Interviewer: The target is a monooxygenase from Actinomycetes, possibly just one domain of it: MYVRIVTFALADLSPEDYTAHAEQIAGAFTAWPGLLSKVWLADPATNTYGGVYVFESRDAAQASRETAVFAGLLDSPHFTELSIREFDVLDGPTAVTGGALTGR

The starting nanobody, numbered sequentially along its chain, is: QVQLVESGGGLVQPGGSLRLSCAASGFTDGKYLMGWFRQDPGKEREFVAALLVIYDITAYADSVKGRFTISRDNAKNTLYLQMNNPKPEDTAVYYCARGRENDNNIRPSAMVYWGQGTQVTVSS

This is the structural model for those sequences.
Amino acid sequence: MYVRIVTFALADLSPEDYTAHAEQIAGAFTAWPGLLSKVWLADPATNTYGGVYVFESRDAAQASRETAVFAGLLDSPHFTELSIREFDVLDGPTAVTGGALTGR
Amino acid sequence: QVQLVESGGGLVQPGGSLRLSCAASGFTDGKYLMGWFRQDPGKEREFVAALLVIYDITAYADSVKGRFTISRDNAKNTLYLQMNNPKPEDTAVYYCARGRENDNNIRPSAMVYWGQGTQVTVSS
């Protein structure tokens, strides 16, 4: 498994409009064959939103960067302070905590 | 059978505008990517712009951001590329293409249907 964490702040877009947009486009992420799950994040108090992505492999995560959805994330005038970080999973400790970020 | 037919190519002056059209037949509603690609002689096709149809998600190559706009007329099943402020480096054969259902990959190798291409020449 391989994890991507994305965060950003909203500019010129209300939290309600972002949430409606997220609901509208969530289905597009089911077209990523190697994406196991995405948790959508919100913290209105700090104007911070984003997602936690679990990929089946590093190759799947790399392939996702060549999608319209990923390009839209990079290109949106509404997403500022964009942070994208990717991680391998520590299998041992993750297994101890039952830490499948997806349904098992 | 699915067909894609480009039109609107030709000669344009730098700083002018040109609109390309792609008429799609043989399919209507679906969760697929439509896009514009371009090719210089001796080079591989490169991504220009894409629209993920049902979700209205757009994507642009860095080289065209702020100058080109992709759009669709759902009633006519027609995809457009509005080319504003074109530059000599935008000279290429432009192709309309469609990906497979439920695929939003923008690589040329992910496209399943291609048009014949239309030449755009930006004069110097």

Designer: Every structure and outcome here is a computer prediction, and none has been confirmed by experiment.

Interviewer: The first step puts glutamate in place of the binder's Leu52 and lysine in place of Tyr55, both in CDR2. What do the old residues touch?

Designer: The starting design has no reliable placement on the target, so I can't say. Predicted binding is weaker after the swaps, and the placement stays uncertain. Both trade a largely nonpolar side chain for a charge, but no contacts explain the result. The start remains the current lead.

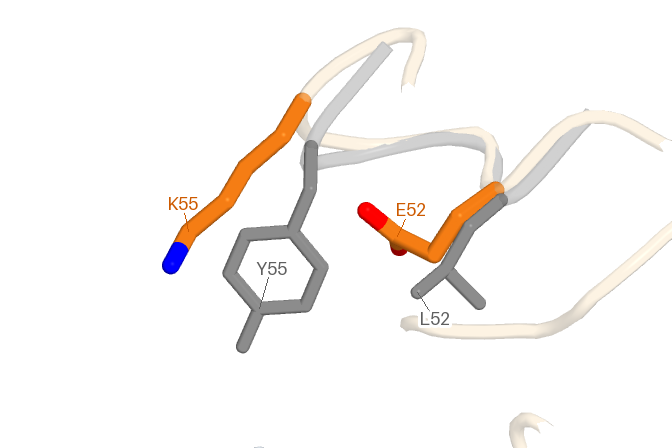
Glutamate at 52 and lysine at 55, with the old binder laid onto the new pose, old side chains gray and new ones orange; target residues, blue in close-ups, are too distant to be drawn. In every panel, a dashed line is a polar contact in that particular model; some don't hold up in repeat predictions, and the text doesn't count them.

Interviewer: What about aspartate in place of Asn104 and leucine in place of Ile106, in CDR3?

Designer: Again the old contacts are unknown. Predicted binding is stronger, and this becomes the current lead. The binder now has a defined position. Asp104 rests on the target's Thr67 and hydrogen-bonds to the backbone of Ala68 and Val69. Leu106 lies against target residues 66 to 68, with a backbone hydrogen bond to Glu66. Aspartate often caps the exposed backbone NH groups where a helix begins, which may be happening here, though the two swaps share the credit.

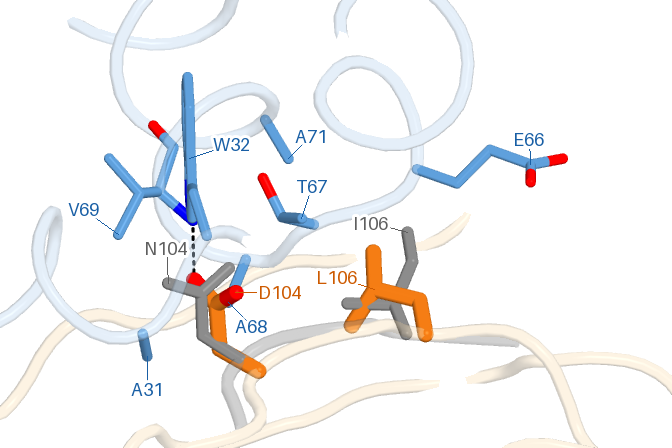
Aspartate at 104 and leucine at 106, with the target's Ala31, Trp32, Glu66, Thr67, Ala68 and Val69.

Interviewer: Next come tyrosine in place of Leu33, leucine in place of Tyr55, phenylalanine in place of Asp104 and lysine in place of Arg107.

Designer: Leu33, in CDR1, only grazes the target's Ala68. Tyr55 covers Ile25, Gly27 and Ala28, hydrogen-bonding to Ala28's backbone. Asp104 makes the bonds just described, and Arg107 forms a salt bridge with Glu66. Predicted binding is far weaker, with no dependable pose left. Phenylalanine's side chain cannot stand in for aspartate's hydrogen bonds, but any of the swaps could be responsible.

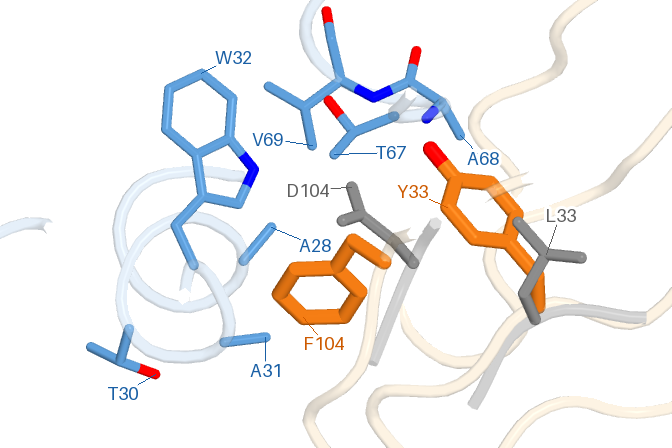
Phenylalanine at 104 and tyrosine at 33, laid onto the earlier pose, with the target's Ala28, Ala31, Thr67, Ala68 and Val69.

Interviewer: And methionine in place of Ile57, with glycine in place of Asn102?

Designer: Ile57, in CDR2, sits on a nonpolar patch formed by the target's Ile25, Ala68 and Val69, while Asn102, in CDR3, brushes Ala31. The pair gives weaker predicted binding and an uncertain pose. Flexible methionine may fill the patch less well than branched isoleucine, although glycine could also loosen its loop.

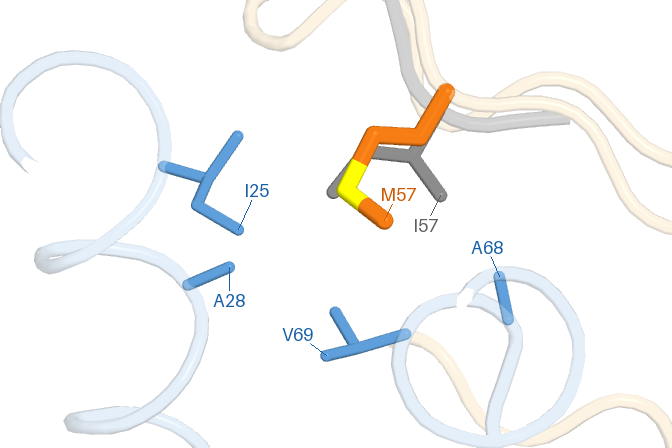
Methionine at 57, with the target's Ile25, Ala28, Ala68 and Val69.

Interviewer: How does the binder take leucine in place of Asp29 and glycine in place of Asp56?

Designer: Neither aspartate, in CDR1 and CDR2 respectively, touches the target consistently. Predicted binding is about the same, so the current lead stays. The replacements make no lasting contact either, which probably explains why losing two charges matters so little.

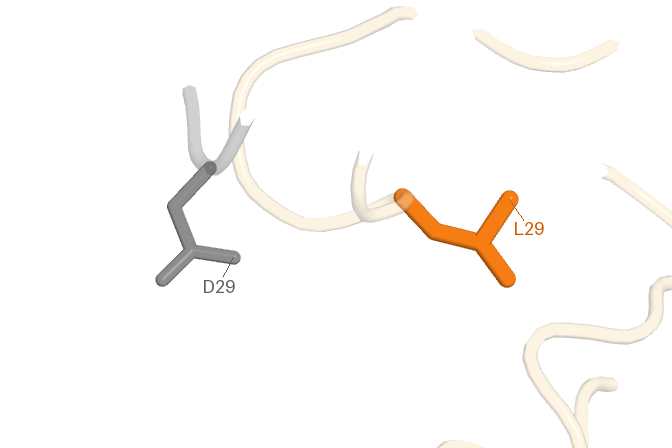
Leucine at 29, with the old binder laid onto the new pose and no target residue near enough to draw.

Interviewer: Then valine in place of Ala59 and histidine in place of Leu106?

Designer: Ala59, in CDR2, touches the target's Ala68, and Leu106 spans Glu66 to Ala68. This step makes predicted binding stronger, and both swaps carry forward. Val59 reaches Ala71 as well as Ala68. His106 leaves Ala68 but keeps the backbone bond to Glu66. Elsewhere, Asp104 loses its backbone-to-backbone bond with Ala68, while the binder's Lys31 gains hydrogen bonds to Gly27's backbone and Thr30, and touches Ala31. The wider footprint may account for the gain.

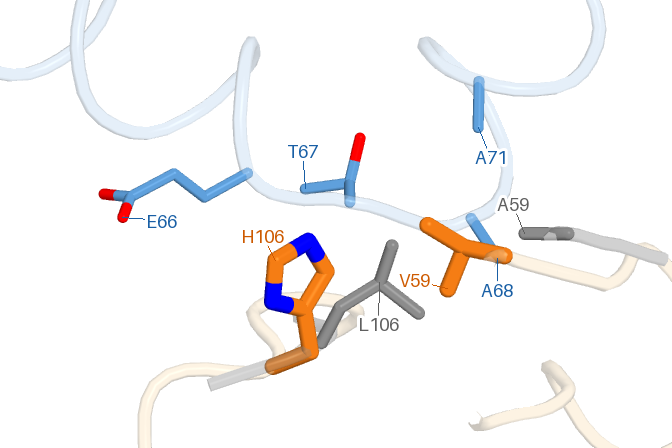
Histidine at 106 and valine at 59, with the target's Glu66, Thr67, Ala68 and Ala71.

Interviewer: Suppose we have arginine in place of Lys31 and glutamate in place of Asp104, keeping both charges.

Designer: Lys31, in CDR1, makes those new contacts. Asp104 now hydrogen-bonds to the backbone of the target's Ala31, Ala68 and Val69. Predicted binding turns out much weaker, and the pose becomes unreliable. Both replacements are longer, so reach may matter as much as charge, but I can't separate their effects.

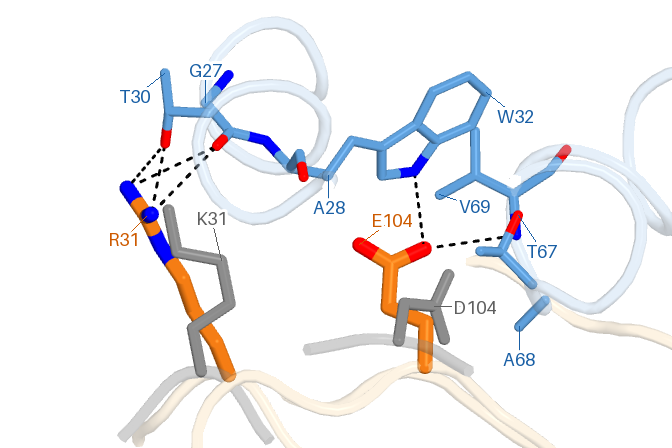
Glutamate at 104 and arginine at 31, with the target's Gly27, Thr30, Thr67, Ala68 and Val69.

Interviewer: What happens with methionine in place of Ile57 and leucine in place of His106?

Designer: Ile57 rests on the target's Ala68 and Val69, and His106 on Glu66 and Thr67. The result is far weaker predicted binding, without a trustworthy pose. Leucine at 106 served in an earlier lead, so I suspect the methionine, though this pair doesn't prove it.

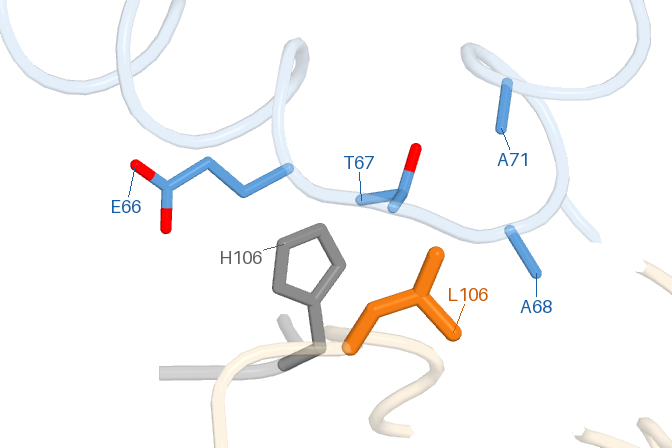
Leucine at 106, with the target's Glu66, Thr67, Ala68 and Ala71.

Interviewer: How about leucine in place of Ile57, together with alanine in place of Asn105?

Designer: Ile57 has the same two partners, and Asn105, in CDR3, hydrogen-bonds to the backbone of the target's Ala63. Predicted binding is much weaker, and no clear placement emerges. Leucine branches farther from the backbone than isoleucine, and alanine has no polar side chain to offer. Either difference could matter.

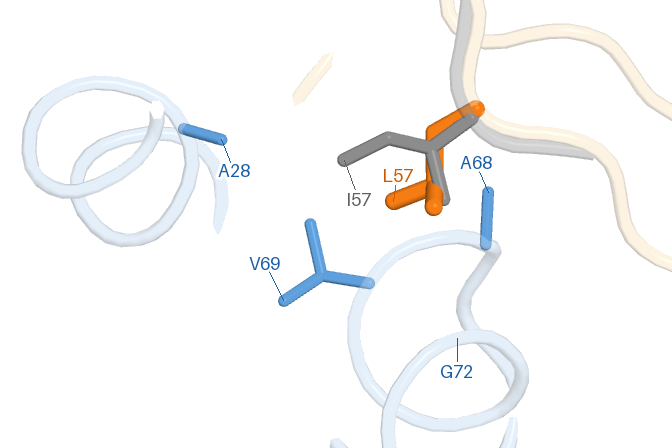
Leucine at 57, laid onto the earlier pose, with the target's Ala28, Ala68, Val69 and Gly72.

Interviewer: Now take arginine in place of Ile54 and aspartate in place of Glu101.

Designer: Neither Ile54, in CDR2, nor Glu101, in CDR3, keeps in contact with the target. Predicted binding becomes far weaker and the pose is in doubt. The contacts don't explain this; a change in loop shape is one possibility.

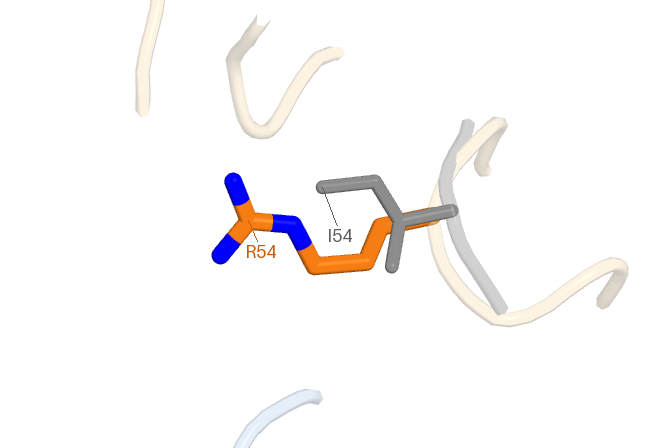
Arginine at 54, laid onto the earlier pose, with no target residue close enough to draw.

Interviewer: What follows from glycine in place of Asn102 and threonine in place of Asp104?

Designer: Asn102 skims target residues 30 to 33, while Asp104 holds the backbone around Ala68 and Val69. Much weaker predicted binding follows, again with no settled pose. Threonine is uncharged and may be a poorer partner for that backbone, but the glycine confounds the comparison.

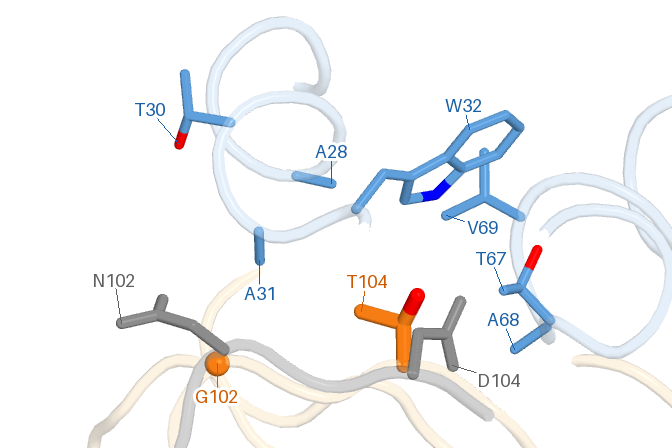
Threonine at 104 and glycine at 102, with the target's Thr30, Ala31, Trp32, Thr67, Ala68 and Val69.

Interviewer: And methionine in place of Ile57 on its own?

Designer: Ile57 still lies on the target's Ala68 and Val69. Predicted binding is far weaker, and the binder loses its defined position. This time the methionine alone is responsible. Since it is also nonpolar, the patch seems to need isoleucine's compact, branched shape, which would fit the leucine variant too.

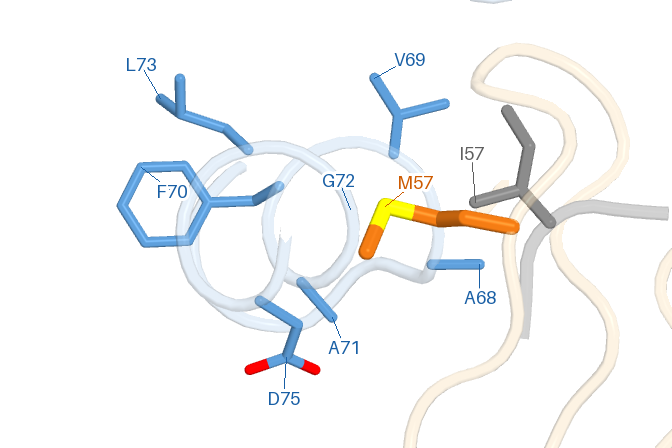
Methionine at 57, laid onto the earlier pose, with the target's Ala68, Val69, Ala71 and Gly72.

Interviewer: Consider leucine in place of Tyr55 and tyrosine in place of His106.

Designer: Tyr55 lies across the target's Ile25, Gly27 and Ala28, and His106 contacts Glu66 and Thr67. With these swaps, predicted binding is much weaker. Tyr106 keeps histidine's contacts, but Leu55 touches only Gln24 and Ile25 and lacks the hydrogen bond to Ala28. The binder shifts: Lys31 trades its partners for Gln24's backbone, Asp103 meets Ala31, and Asp104 bonds to Trp32. Losing the ring at 55 looks the likelier cause.

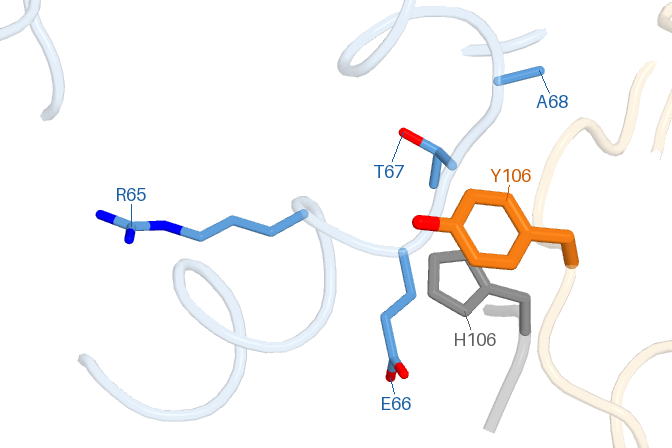
Tyrosine at 106, with the target's Arg65, Glu66, Thr67 and Ala68.

Interviewer: Another step combines leucine in place of Asp29, alanine in place of Val59, glycine in place of Asn102 and leucine in place of His106.

Designer: Asp29 is off the interface, Val59 touches the target's Ala68 and Ala71, Asn102 skims residues 30 to 33, and His106 meets Glu66 and Thr67. Predicted binding comes out stronger, making this the current lead. Leu29 stays clear of the target, Ala59 keeps only Ala68, Gly102 grazes Ala31, and Leu106 regains Ala68. Lys31 loses its contacts, but Tyr55 bonds to Gly27's backbone and Ile57 reaches Ile25 again. CDR2 may be seated better, though no single swap can take the credit. Evidently Gly102 and Leu106 are tolerable despite appearing in weaker variants.

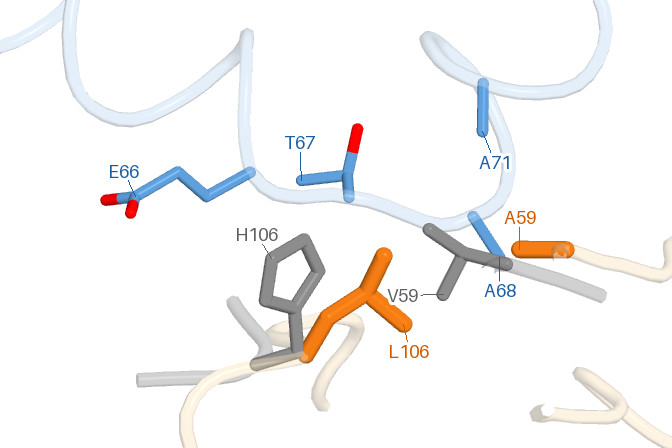
Leucine at 106 and alanine at 59, with the target's Glu66, Thr67, Ala68 and Ala71.

Interviewer: What does arginine in place of Ile54 do alone?

Designer: Ile54 has no lasting contact with the target. Predicted binding is stronger, and the arginine joins the current lead. It makes no lasting contact either, so the interface offers no explanation. The earlier loss with Arg54 may have come from Asp101 or from the different surrounding sequence.

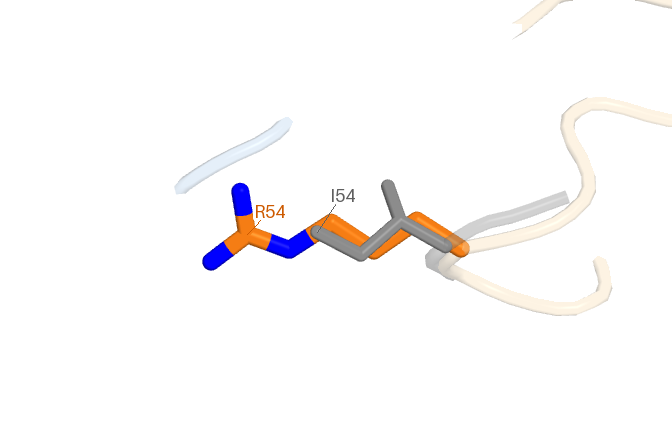
Arginine at 54, with no target residue near enough to show.

Interviewer: What of leucine in place of Tyr55, threonine in place of Asn105, asparagine in place of Leu106 and lysine in place of Arg107?

Designer: Tyr55 covers the target's Ile25, Gly27 and Ala28. The others gather at Glu66: Asn105 brushes it, Leu106 bonds to its backbone, and Arg107 pairs with its charge. Predicted binding is far weaker, with no reliable pose. Both CDR2 and CDR3 lose contact residues at once, so the cause can't be narrowed down.

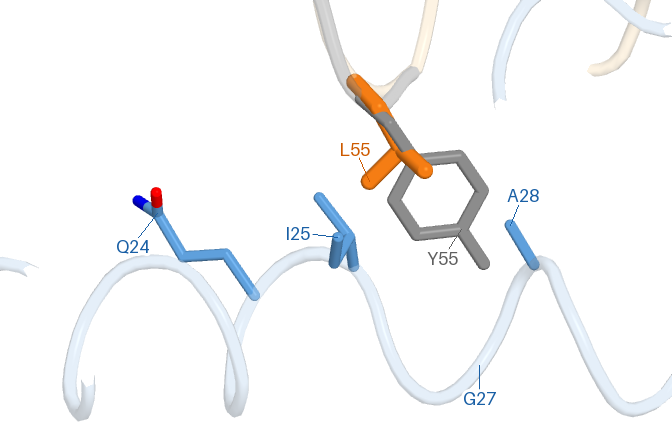
Leucine at 55, with the target's Gln24, Ile25, Gly27 and Ala28.

Interviewer: And leucine in place of Tyr55 by itself?

Designer: Tyr55 has those same partners, and the single swap leaves predicted binding much weaker. Leu55 sits on the target's Gln24 and Ile25, away from Gly27 and Ala28. Ile57 loses Ile25 and Val69, and Ala59 loses Ala68. Asp104 gains contacts with Trp32, Ala68 and Val69, which don't make up for it. A flat ring probably suits the shallow surface left by glycine and alanine, and helps hold the rest of CDR2 down.

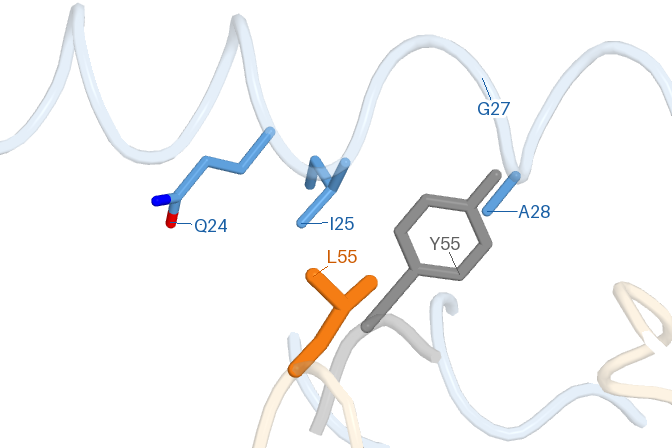
Leucine at 55 as a lone swap, with the target's Gln24, Ile25, Gly27 and Ala28.

Interviewer: Which design is best overall?

Designer: The lead that gained Arg54 as a single swap: QVQLVESGGGLVQPGGSLRLSCAASGFTLGKYLMGWFRQDPGKEREFVAALLVRYDITAYADSVKGRFTISRDNAKNTLYLQMNNPKPEDTAVYYCARGREGDDNLRPSAMVYWGQGTQVTVSS

It differs from the start by Leu29, Arg54, Gly102, Asp104 and Leu106. Its predicted binding is far stronger, and its interface is modelled with confidence.

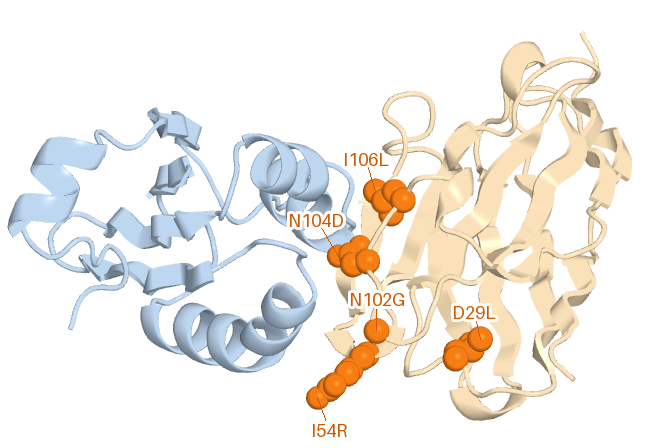
The whole final complex, with the target pale blue, the binder pale orange and the side chains that differ from the start as orange spheres.

Interviewer: So what does this target want from a binder?

Designer: The predictions favor close-fitting side chains on two helical stretches, plus polar contacts at the adjoining loop. In the binder's CDR2, that means tyrosine at 55 over the target's Ile25, Gly27 and Ala28, isoleucine at 57 on Ile25, Ala68 and Val69, and a small nonpolar residue at 59 against Ala68.

In CDR3, they favor aspartate at 104 for the backbone of Ala68 and Val69, and leucine or histidine at 106, bonding through its backbone to Glu66. Arg107 and framework Lys65 supply positive charges for the target's Glu66 and Asp75. None of these was changed alone, so their individual worth is less certain. Arginine at 54 helps without any steady contact.

The clearest things to avoid are leucine at 55 and methionine at 57. Replacing Asp104 or Arg107 also looks risky, even with the charge kept, since every step that did so gave far weaker predicted binding.